# A nanobody against the type IV pilin PilA

The binder covers a patch of PilA, a type IV pilin from Enterobacteriaceae, where exposed strands meet neighbouring loops. The surface consists mostly of small side chains, with charged residues at one edge. All structures and binding effects here come from computation, not measurement.

Target sequence: MGIIAILSAIGIPAYENYLRKAALTDLLQTFVPYRTAIELCALDHGGLTPCDGGSNGIPSPTTTRYLSAMSVAKGVVTLTGQESLNGLGVTLTPTWDNAEGVTGWQRVCTITGNSALQQACEDVFRVK

Starting nanobody: EVQLVESGGGLVQAGGSLRLSCVASGISISSHVMAWYRQPPGNERDWVATIADDSTTYADSVKGRFTVSRDNAKNTLYLQMNSLEPEDTATYYCWDGDVLIWGQGTLVTVSS

Co-folded model of the target and the binder:
């Protein structure tokens, strides 16, 4: 699927999947500043409890073309999709280690009845 | 059926106050992350306030004027809006961040 397929296109479904992945990449880029700020908040406070959106150096919740709502509560980020991402929820949970701080992030993609969008979200928001 | 229903919107003069309610049915919101958003006419939806457990946070534009609160016994989220300005004119939406659902919205119009 990574080959240039537009001119040799299988049809509208392949193009729609490409657009979903582009929208999901935009959503991931929206998350990046929150990740950085949460990691700093947790380090500064020795934990995630005070790390809420709009406080302790963490940006306020925002909306974008593809993001209708979000929250940051105790370091957990929740994103609600819109437009081509309608019905999608993404939960990003930091992994806390008392010695090293935030050592990673777990990502859960939630959607009802849209396996193509579920797979695209899991491809873009890979757990590492 | 799980739903959030906002009420309390209306027309108010600048400097006035309104209290919005968001009643949840089909779920308990007592431990949920809840938020208010608003959509000014012709614009994108903007974050207003969040309540998580006993913590509240506010957009800079409403700090000191708006207060979000929750009554768990009534399964209701509130937004107390004081010192209203024409720029606060918008449809106000309740959002539950744990189950990822929206209310239908209630219109607030602030005249100068």
């Amino acid at each position: 699927m990574g080959i240039i397929a537009i001119l040799s296109a299988i049809g509208i479904p392949a193009y729609e999947n490409y657009l979903r992945k582009a929208a999901l990449t935009d959503l991931l880029q929206t998350f990046v500043p929150y990740r950085t700020a949460i990691e700093l908040c947790a380090l500064d406070h020795g934990g995630l409890t005070p790390c809420d959106g709009g406080s302790n150096g963490i940006p306020s919740p925002t909306t974008t073309r593809y993001l209708s709502a979000m929250s940051v509560a105790k370091g957990v980020v929740t994103l609600t999709g819109q437009e081509s991402l309608n019905g999608l929820g993404v939960t990003l949970t930091p992994t806390w280690d008392n010695a090293e701080g935030v050592t990673g992030w777990q990502r859960v993609c939630t959607i009802t009845g849209n396996s193509a969008l579920q797979q695209a979200c899991e491809d873009v928001f890979r757990v590492k | 059926e799980v739903q959030l229903v906002e009420s309390g919107g209306g027309l108010v003069q600048a400097g006035g106050s309104l209290r919005l309610s968001c009643v949840a049915s089909g779920i308990s919101i007592s431990s949920h992350v809840m938020a208010w958003y608003r959509q000014p006419p012709g614009n994108e939806r903007d974050w207003v306030a969040t309540i998580a457990d006993d913590s509240t946070t506010y957009a800079d534009s409403v700090k000191g004027r708006f207060t979000v609160s929750r009554d768990n016994a009534k399964n209701t989220l509130y937004l107390q809006m004081n010192s209203l300005e024409p720029e606060d004119t918008a449809t106000y939406y309740c959002w539950d961040g744990d189950v990822l659902i929206w209310g239908q919205g209630t219109l607030v119009t602030v005249s100068s």

Numbering is sequential along each chain. At the start, the binder's framework residues Tyr37, Arg45, Trp47 and Trp102 cover target Ser60, Pro61, Thr63 and Ser68 to Met70. CDR3 lies over the strands, and CDR2 reaches target Asp52, Gly53 and Lys74. Each variant is compared with the parent, the best design so far, and every replacement is in the binder.

## 1. Trp95Arg

Trp95, in CDR3, lies against target Ala69, Met70 and Ser71. With arginine there, the modelled interaction gets much weaker, and the binder cannot be placed reliably. A flexible, charged chain is probably a poor substitute for a broad ring on this uncharged strand.

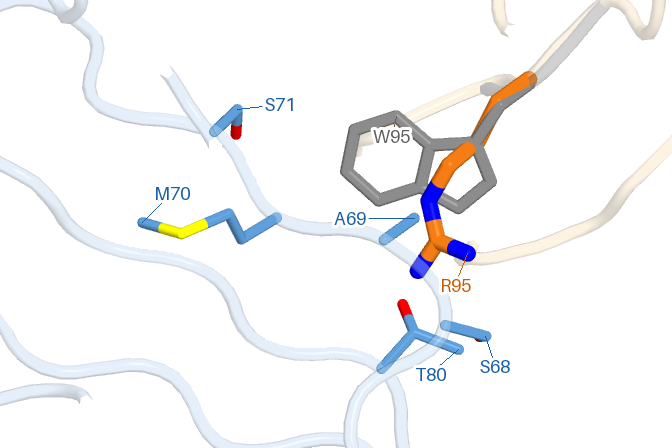
Trp95Arg laid onto the parent's pose near target Ala69, Met70 and Ser71, with the old side chain gray, the new one orange and target residues blue. The close-ups each come from a single predicted structure, whose polar contacts are dashed; the text follows the consensus of the predictions, so the two can differ.

## 2. Trp95Tyr

Tyrosine puts a smaller aromatic ring over the same strand. This variant is predicted to bind more weakly. Tyr95 keeps Ala69 and hydrogen-bonds to target Thr80, but loses Met70 and Ser71, so the bond apparently does not repay the lost coverage.

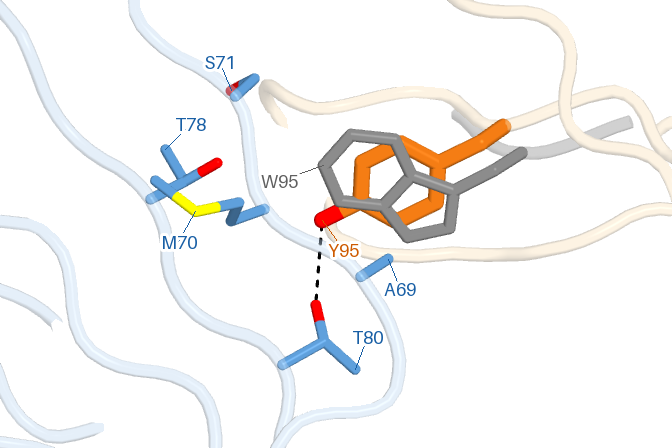
Trp95Tyr with target Ala69, Met70, Ser71 and Thr80.

## 3. Ala52His

Ala52, in CDR2, only grazes target Ala73. Predicted affinity rises with histidine, and the variant becomes the parent. His52 hydrogen-bonds to target Asp52 and rests against that residue, Ala73 and Lys74. The ring seems to fill unused space while offering the carboxylate a hydrogen-bond donor.

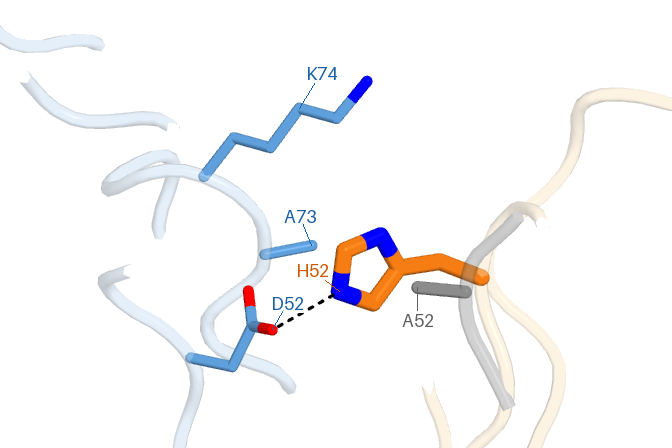
Ala52His with target Asp52, Ala73 and Lys74.

## 4. Thr57Arg

Thr57, also in CDR2, hydrogen-bonds to the backbone of target Gly53. The arginine variant is far inferior by the score and has no dependable pose. Despite the acidic target Asp52 nearby, a long cation may simply not fit where threonine approaches the backbone so closely.

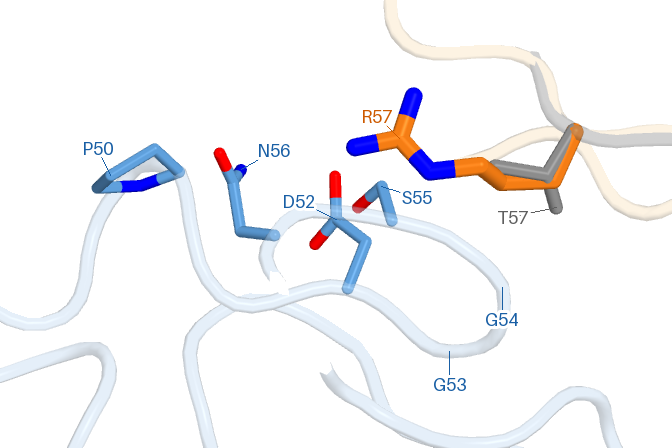
Thr57Arg laid onto the parent's pose near target Asp52, Gly53 and Gly54.

## 5. Ser55Gly

The binder's Ser55 hydrogen-bonds from CDR2 to target Asp52. Without this side chain, the modelled interaction gets stronger, and glycine is carried forward. Gly55 makes no lasting contact itself, but binder Asp54 now lies against target Lys74 and takes over the salt bridge from Asp53. Glycine's backbone freedom may let the loop settle more comfortably.

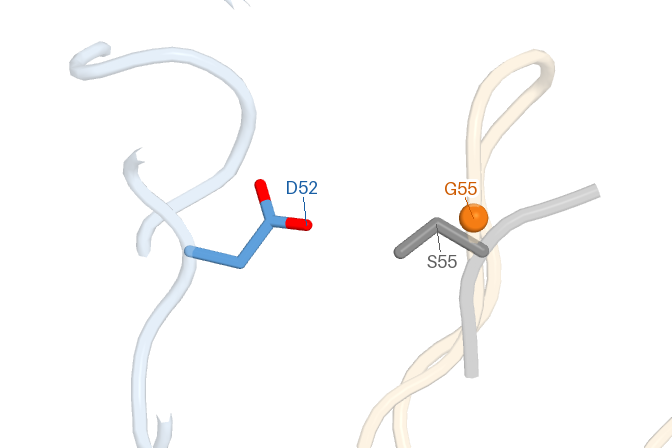
Ser55Gly with target Asp52.

## 6. Thr57Tyr

In this parent, Thr57 touches target Asp52 as well as bonding to the Gly53 backbone. Tyrosine makes predicted affinity fall sharply. Tyr57 contacts target Asp52, Gly53, Pro61 and Val72 and bonds to the Val72 backbone instead, while binder Trp95 gains contact with Thr80. The added contacts do not explain the loss, but as with arginine, bulk and the missing Gly53 bond are plausible causes.

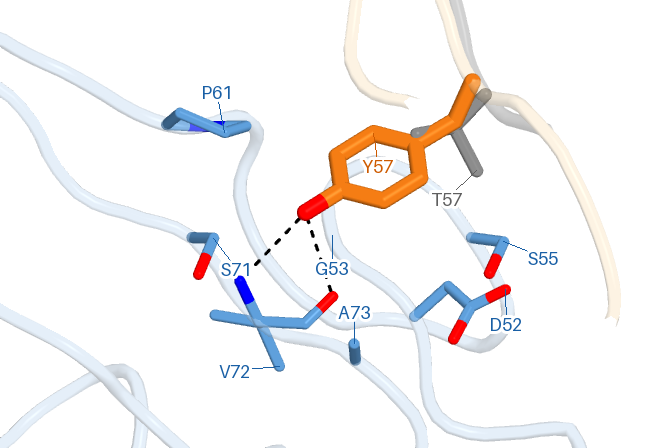
Thr57Tyr with target Asp52, Gly53, Pro61 and Val72.

## 7. Val33Leu

Val33, in CDR1, sits against target Ala73. Leucine is only one carbon larger, yet the variant is predicted to bind much more weakly. Leu33 keeps Ala73 and also reaches Ser71. The contacts show no obvious fault, so the space may be shaped for the shorter valine.

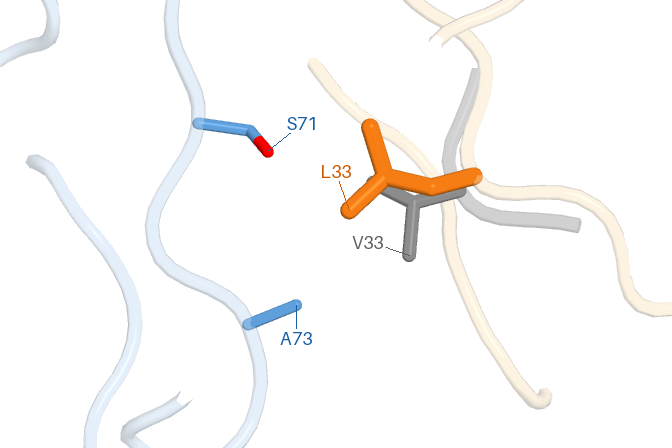
Val33Leu with target Ser71 and Ala73.

## 8. Gly97Glu

Gly97, in CDR3, just brushes target Thr78. With glutamate, the modelled interaction gets far weaker and the binder's placement becomes uncertain. The replacement probably crowds the strand and brings a charge into a spot with no partner for it.

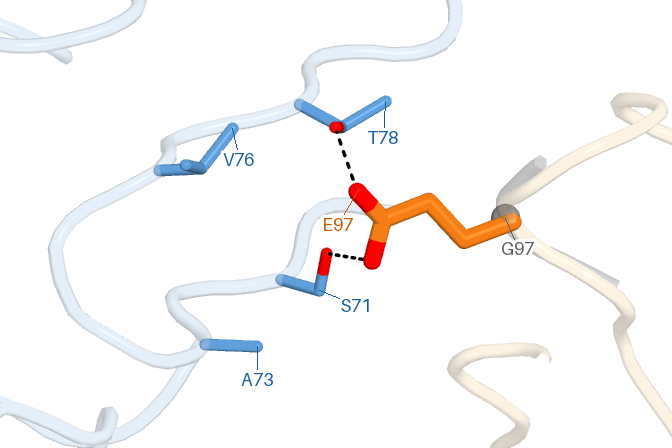
Gly97Glu with target Ser71, Ala73, Val76 and Thr78.

## 9. Val33Tyr

Here an aromatic ring replaces the valine that meets target Ala73. Predicted affinity falls steeply, and no trustworthy pose emerges. Together with the leucine result, this suggests little spare room at position 33.

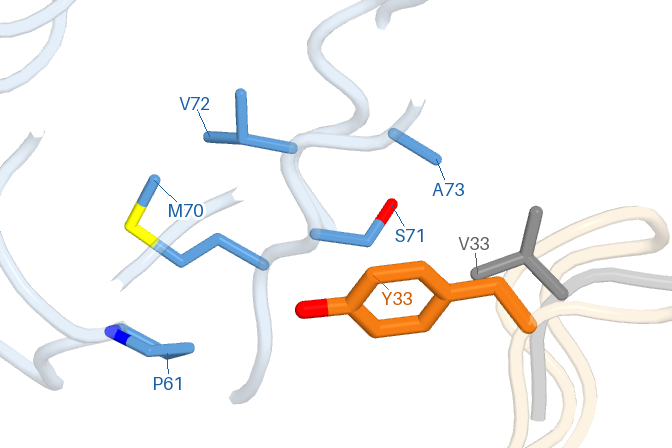
Val33Tyr with target Ser71, Val72 and Ala73.

## 10. Leu100His

Leu100, in CDR3, makes only glancing contact with target Thr78, Thr80 and Gly89. The histidine variant is superior by the score and becomes the parent. His100 hydrogen-bonds to target Thr80 and the Leu79 backbone, and lies against Thr80 and Gly89. Binder Trp95 also gains contact with Thr80, and Trp102 a hydrogen bond to Ser68. A polar ring likely suits these hydroxyl and backbone groups, which leucine cannot bond to.

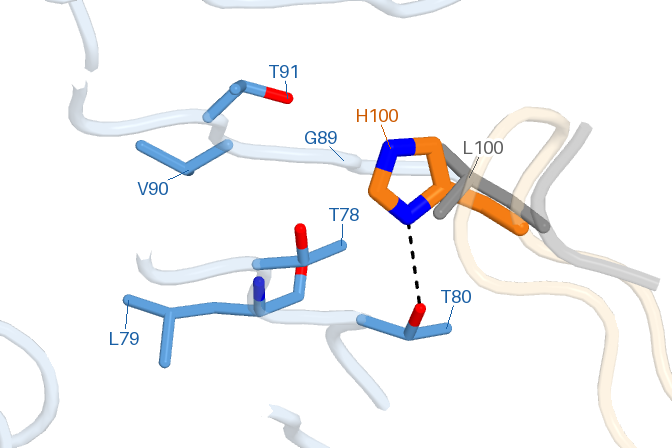
Leu100His with target Leu79, Thr80 and Gly89.

## 11. His100Thr

Threonine offers a shorter polar side chain in place of the ring bonded to target Leu79 and Thr80. The modelled interaction gets weaker. Thr100 makes neither bond and only skims Thr80 and Gly89, suggesting that the position needs reach as well as polarity.

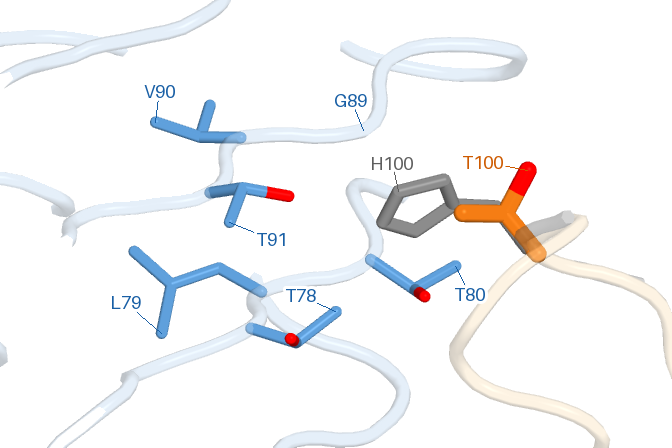
His100Thr with target Leu79, Thr80 and Gly89.

## 12. Asp54Thr

Binder Asp54 rests against target Lys74 and forms a salt bridge with it. Predicted affinity is essentially unchanged with threonine, and the parent stays. Thr54 hardly meets the lysine, but binder Asp53 resumes the salt bridge, which may offset the loss.

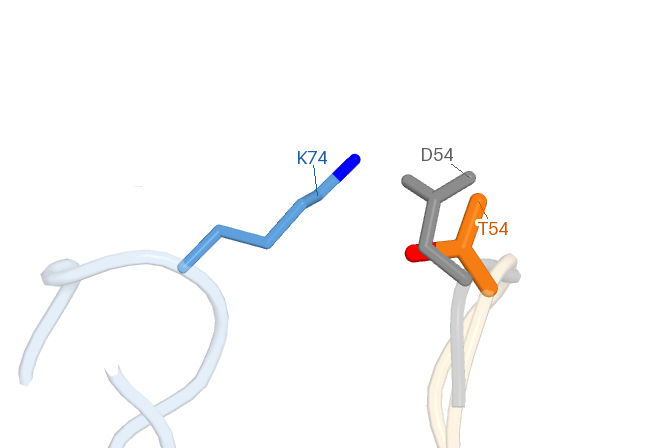
Asp54Thr with target Lys74.

## 13. Thr50Tyr

Thr50, in CDR2, lightly touches target Pro61 and Ser71. The tyrosine variant is predicted to bind far more weakly. Tyr50 bonds to the backbones of target Gly53 and Val72 and contacts Pro61, Ser71 and Val72. However, binder Val33 loses Ala73, and Thr57 gives up target Asp52 and its Gly53 bond, meeting Gly54 instead. The ring appears to make its contacts by displacing its neighbours.

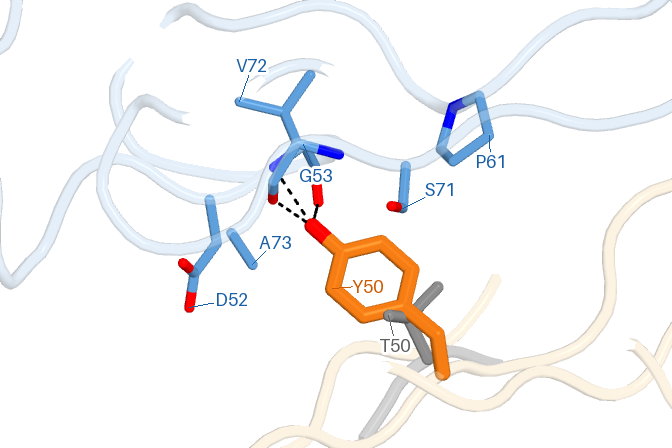
Thr50Tyr with target Gly53, Pro61, Ser71 and Val72.

## 14. Gly97Leu

Leucine adds uncharged bulk where glycine skirts target Thr78. By the score, the result is much inferior. Leu97 contacts target Ser71 and Thr78, but binder Trp95 loses Thr78, and His100 loses its Leu79 bond and its packing against Thr80. Since glutamate is also poorly tolerated, size is the likely shared problem.

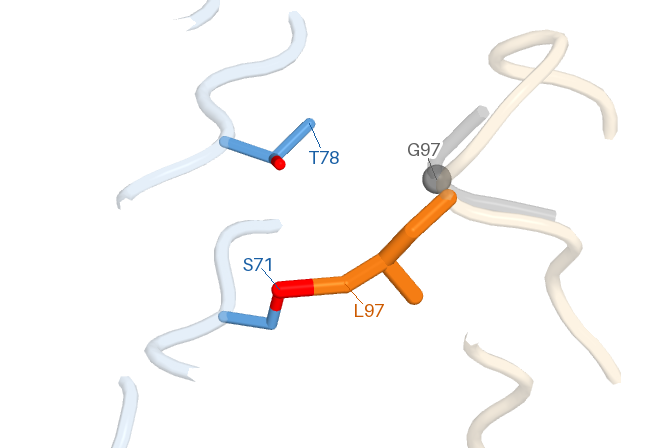
Gly97Leu with target Ser71 and Thr78.

## 15. His52Asp

Binder His52 bonds to target Asp52 and touches Ala73 and Lys74. With aspartate, predicted affinity falls. The new side chain keeps Ala73 but puts a negative charge beside target Asp52, and Thr57 loses its Gly53 bond. Binder Asp53 pairs with Lys74, apparently without making up for the repulsion and lost bonds.

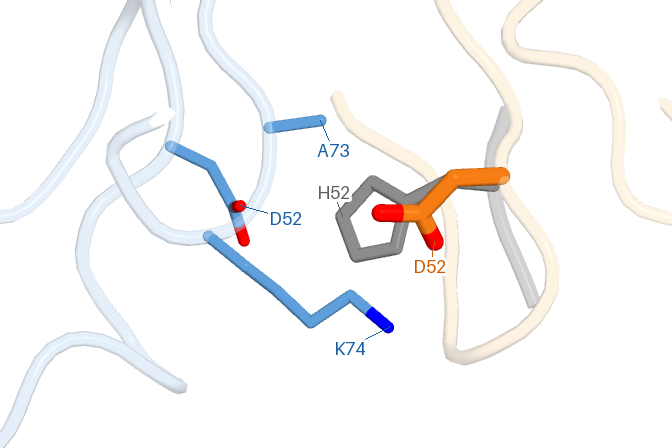
His52Asp with target Asp52, Ala73 and Lys74.

## 16. Trp95His

Trp95 now spans target Ala69, Met70, Ser71, Thr78 and Thr80, and hydrogen-bonds to Thr80. The histidine variant is predicted to bind more weakly. His95 retains only Ala69 and the Thr80 bond, which again points to the breadth of the tryptophan ring as its main asset.

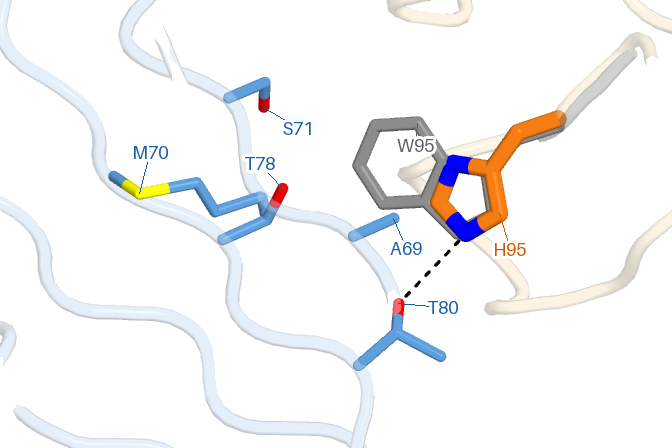
Trp95His with target Ala69, Met70, Ser71, Thr78 and Thr80.

## 17. Trp95Tyr

Tyrosine again replaces the ring spanning target Ala69 to Ser71, Thr78 and Thr80, this time in the current parent. The modelled interaction gets much weaker. The binder shifts position, and Tyr95 ends up against target Val108, suggesting that tryptophan helps hold the whole pose in place.

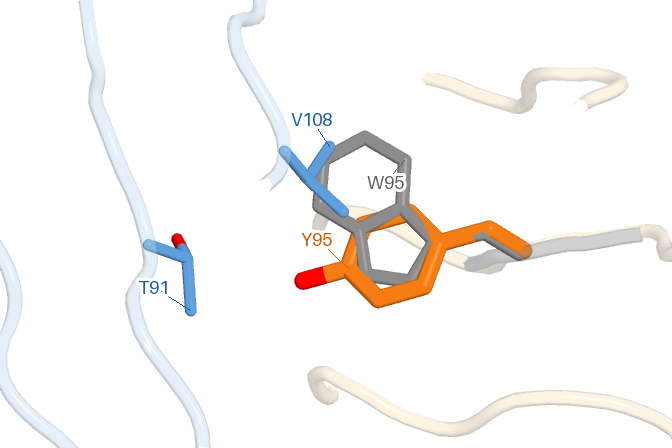
Trp95Tyr with the old binder laid onto the new pose, near target Thr91 and Val108.

## 18. Asp54Gly

Glycine removes the side chain that pairs with target Lys74. The variant is about level by the score, so the parent is kept. Gly54 has no persistent target contact, and no substitute salt bridge appears. This ion pair therefore seems to contribute little, and probably does not explain the gain from Ser55Gly.

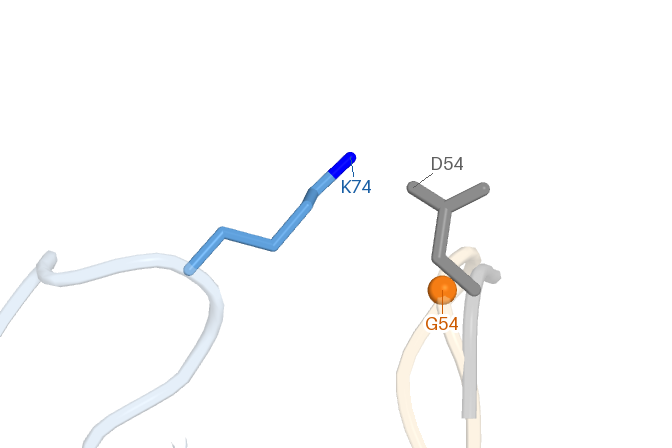
Asp54Gly with target Lys74.

## What PilA wants from a binder

The best design is Ala52His+Ser55Gly+Leu100His. It is predicted to bind much more tightly than the starting nanobody, and its interface is modelled with confidence.

Final nanobody: EVQLVESGGGLVQAGGSLRLSCVASGISISSHVMAWYRQPPGNERDWVATIHDDGTTYADSVKGRFTVSRDNAKNTLYLQMNSLEPEDTATYYCWDGDVHIWGQGTLVTVSS

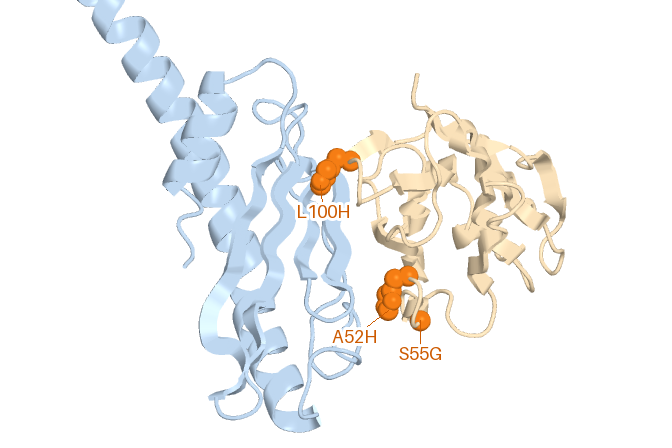
The final complex, with the target pale blue, the binder pale orange and the side chains that differ from the start as orange spheres.

The predictions favor a broad ring at binder position 95, where tryptophan covers target Ala69 to Ser71, Thr78 and Thr80 better than any alternative tried. They also favor polar rings with enough reach to hydrogen-bond: His52 to target Asp52, and His100 to Thr80 and the Leu79 backbone. Glycine is preferred over serine at 55, while position 54 tolerates losing its charge. Framework Tyr37, Arg45, Trp47 and Trp102 remain in contact in the final design, but were never varied.

The replacements to avoid are a smaller ring or arginine at 95, an acid at 52 facing the target's aspartate, and added bulk at Val33, Thr50, Thr57 or Gly97. At those compact positions every larger side chain tried sharply lowers predicted affinity, even when it makes new contacts.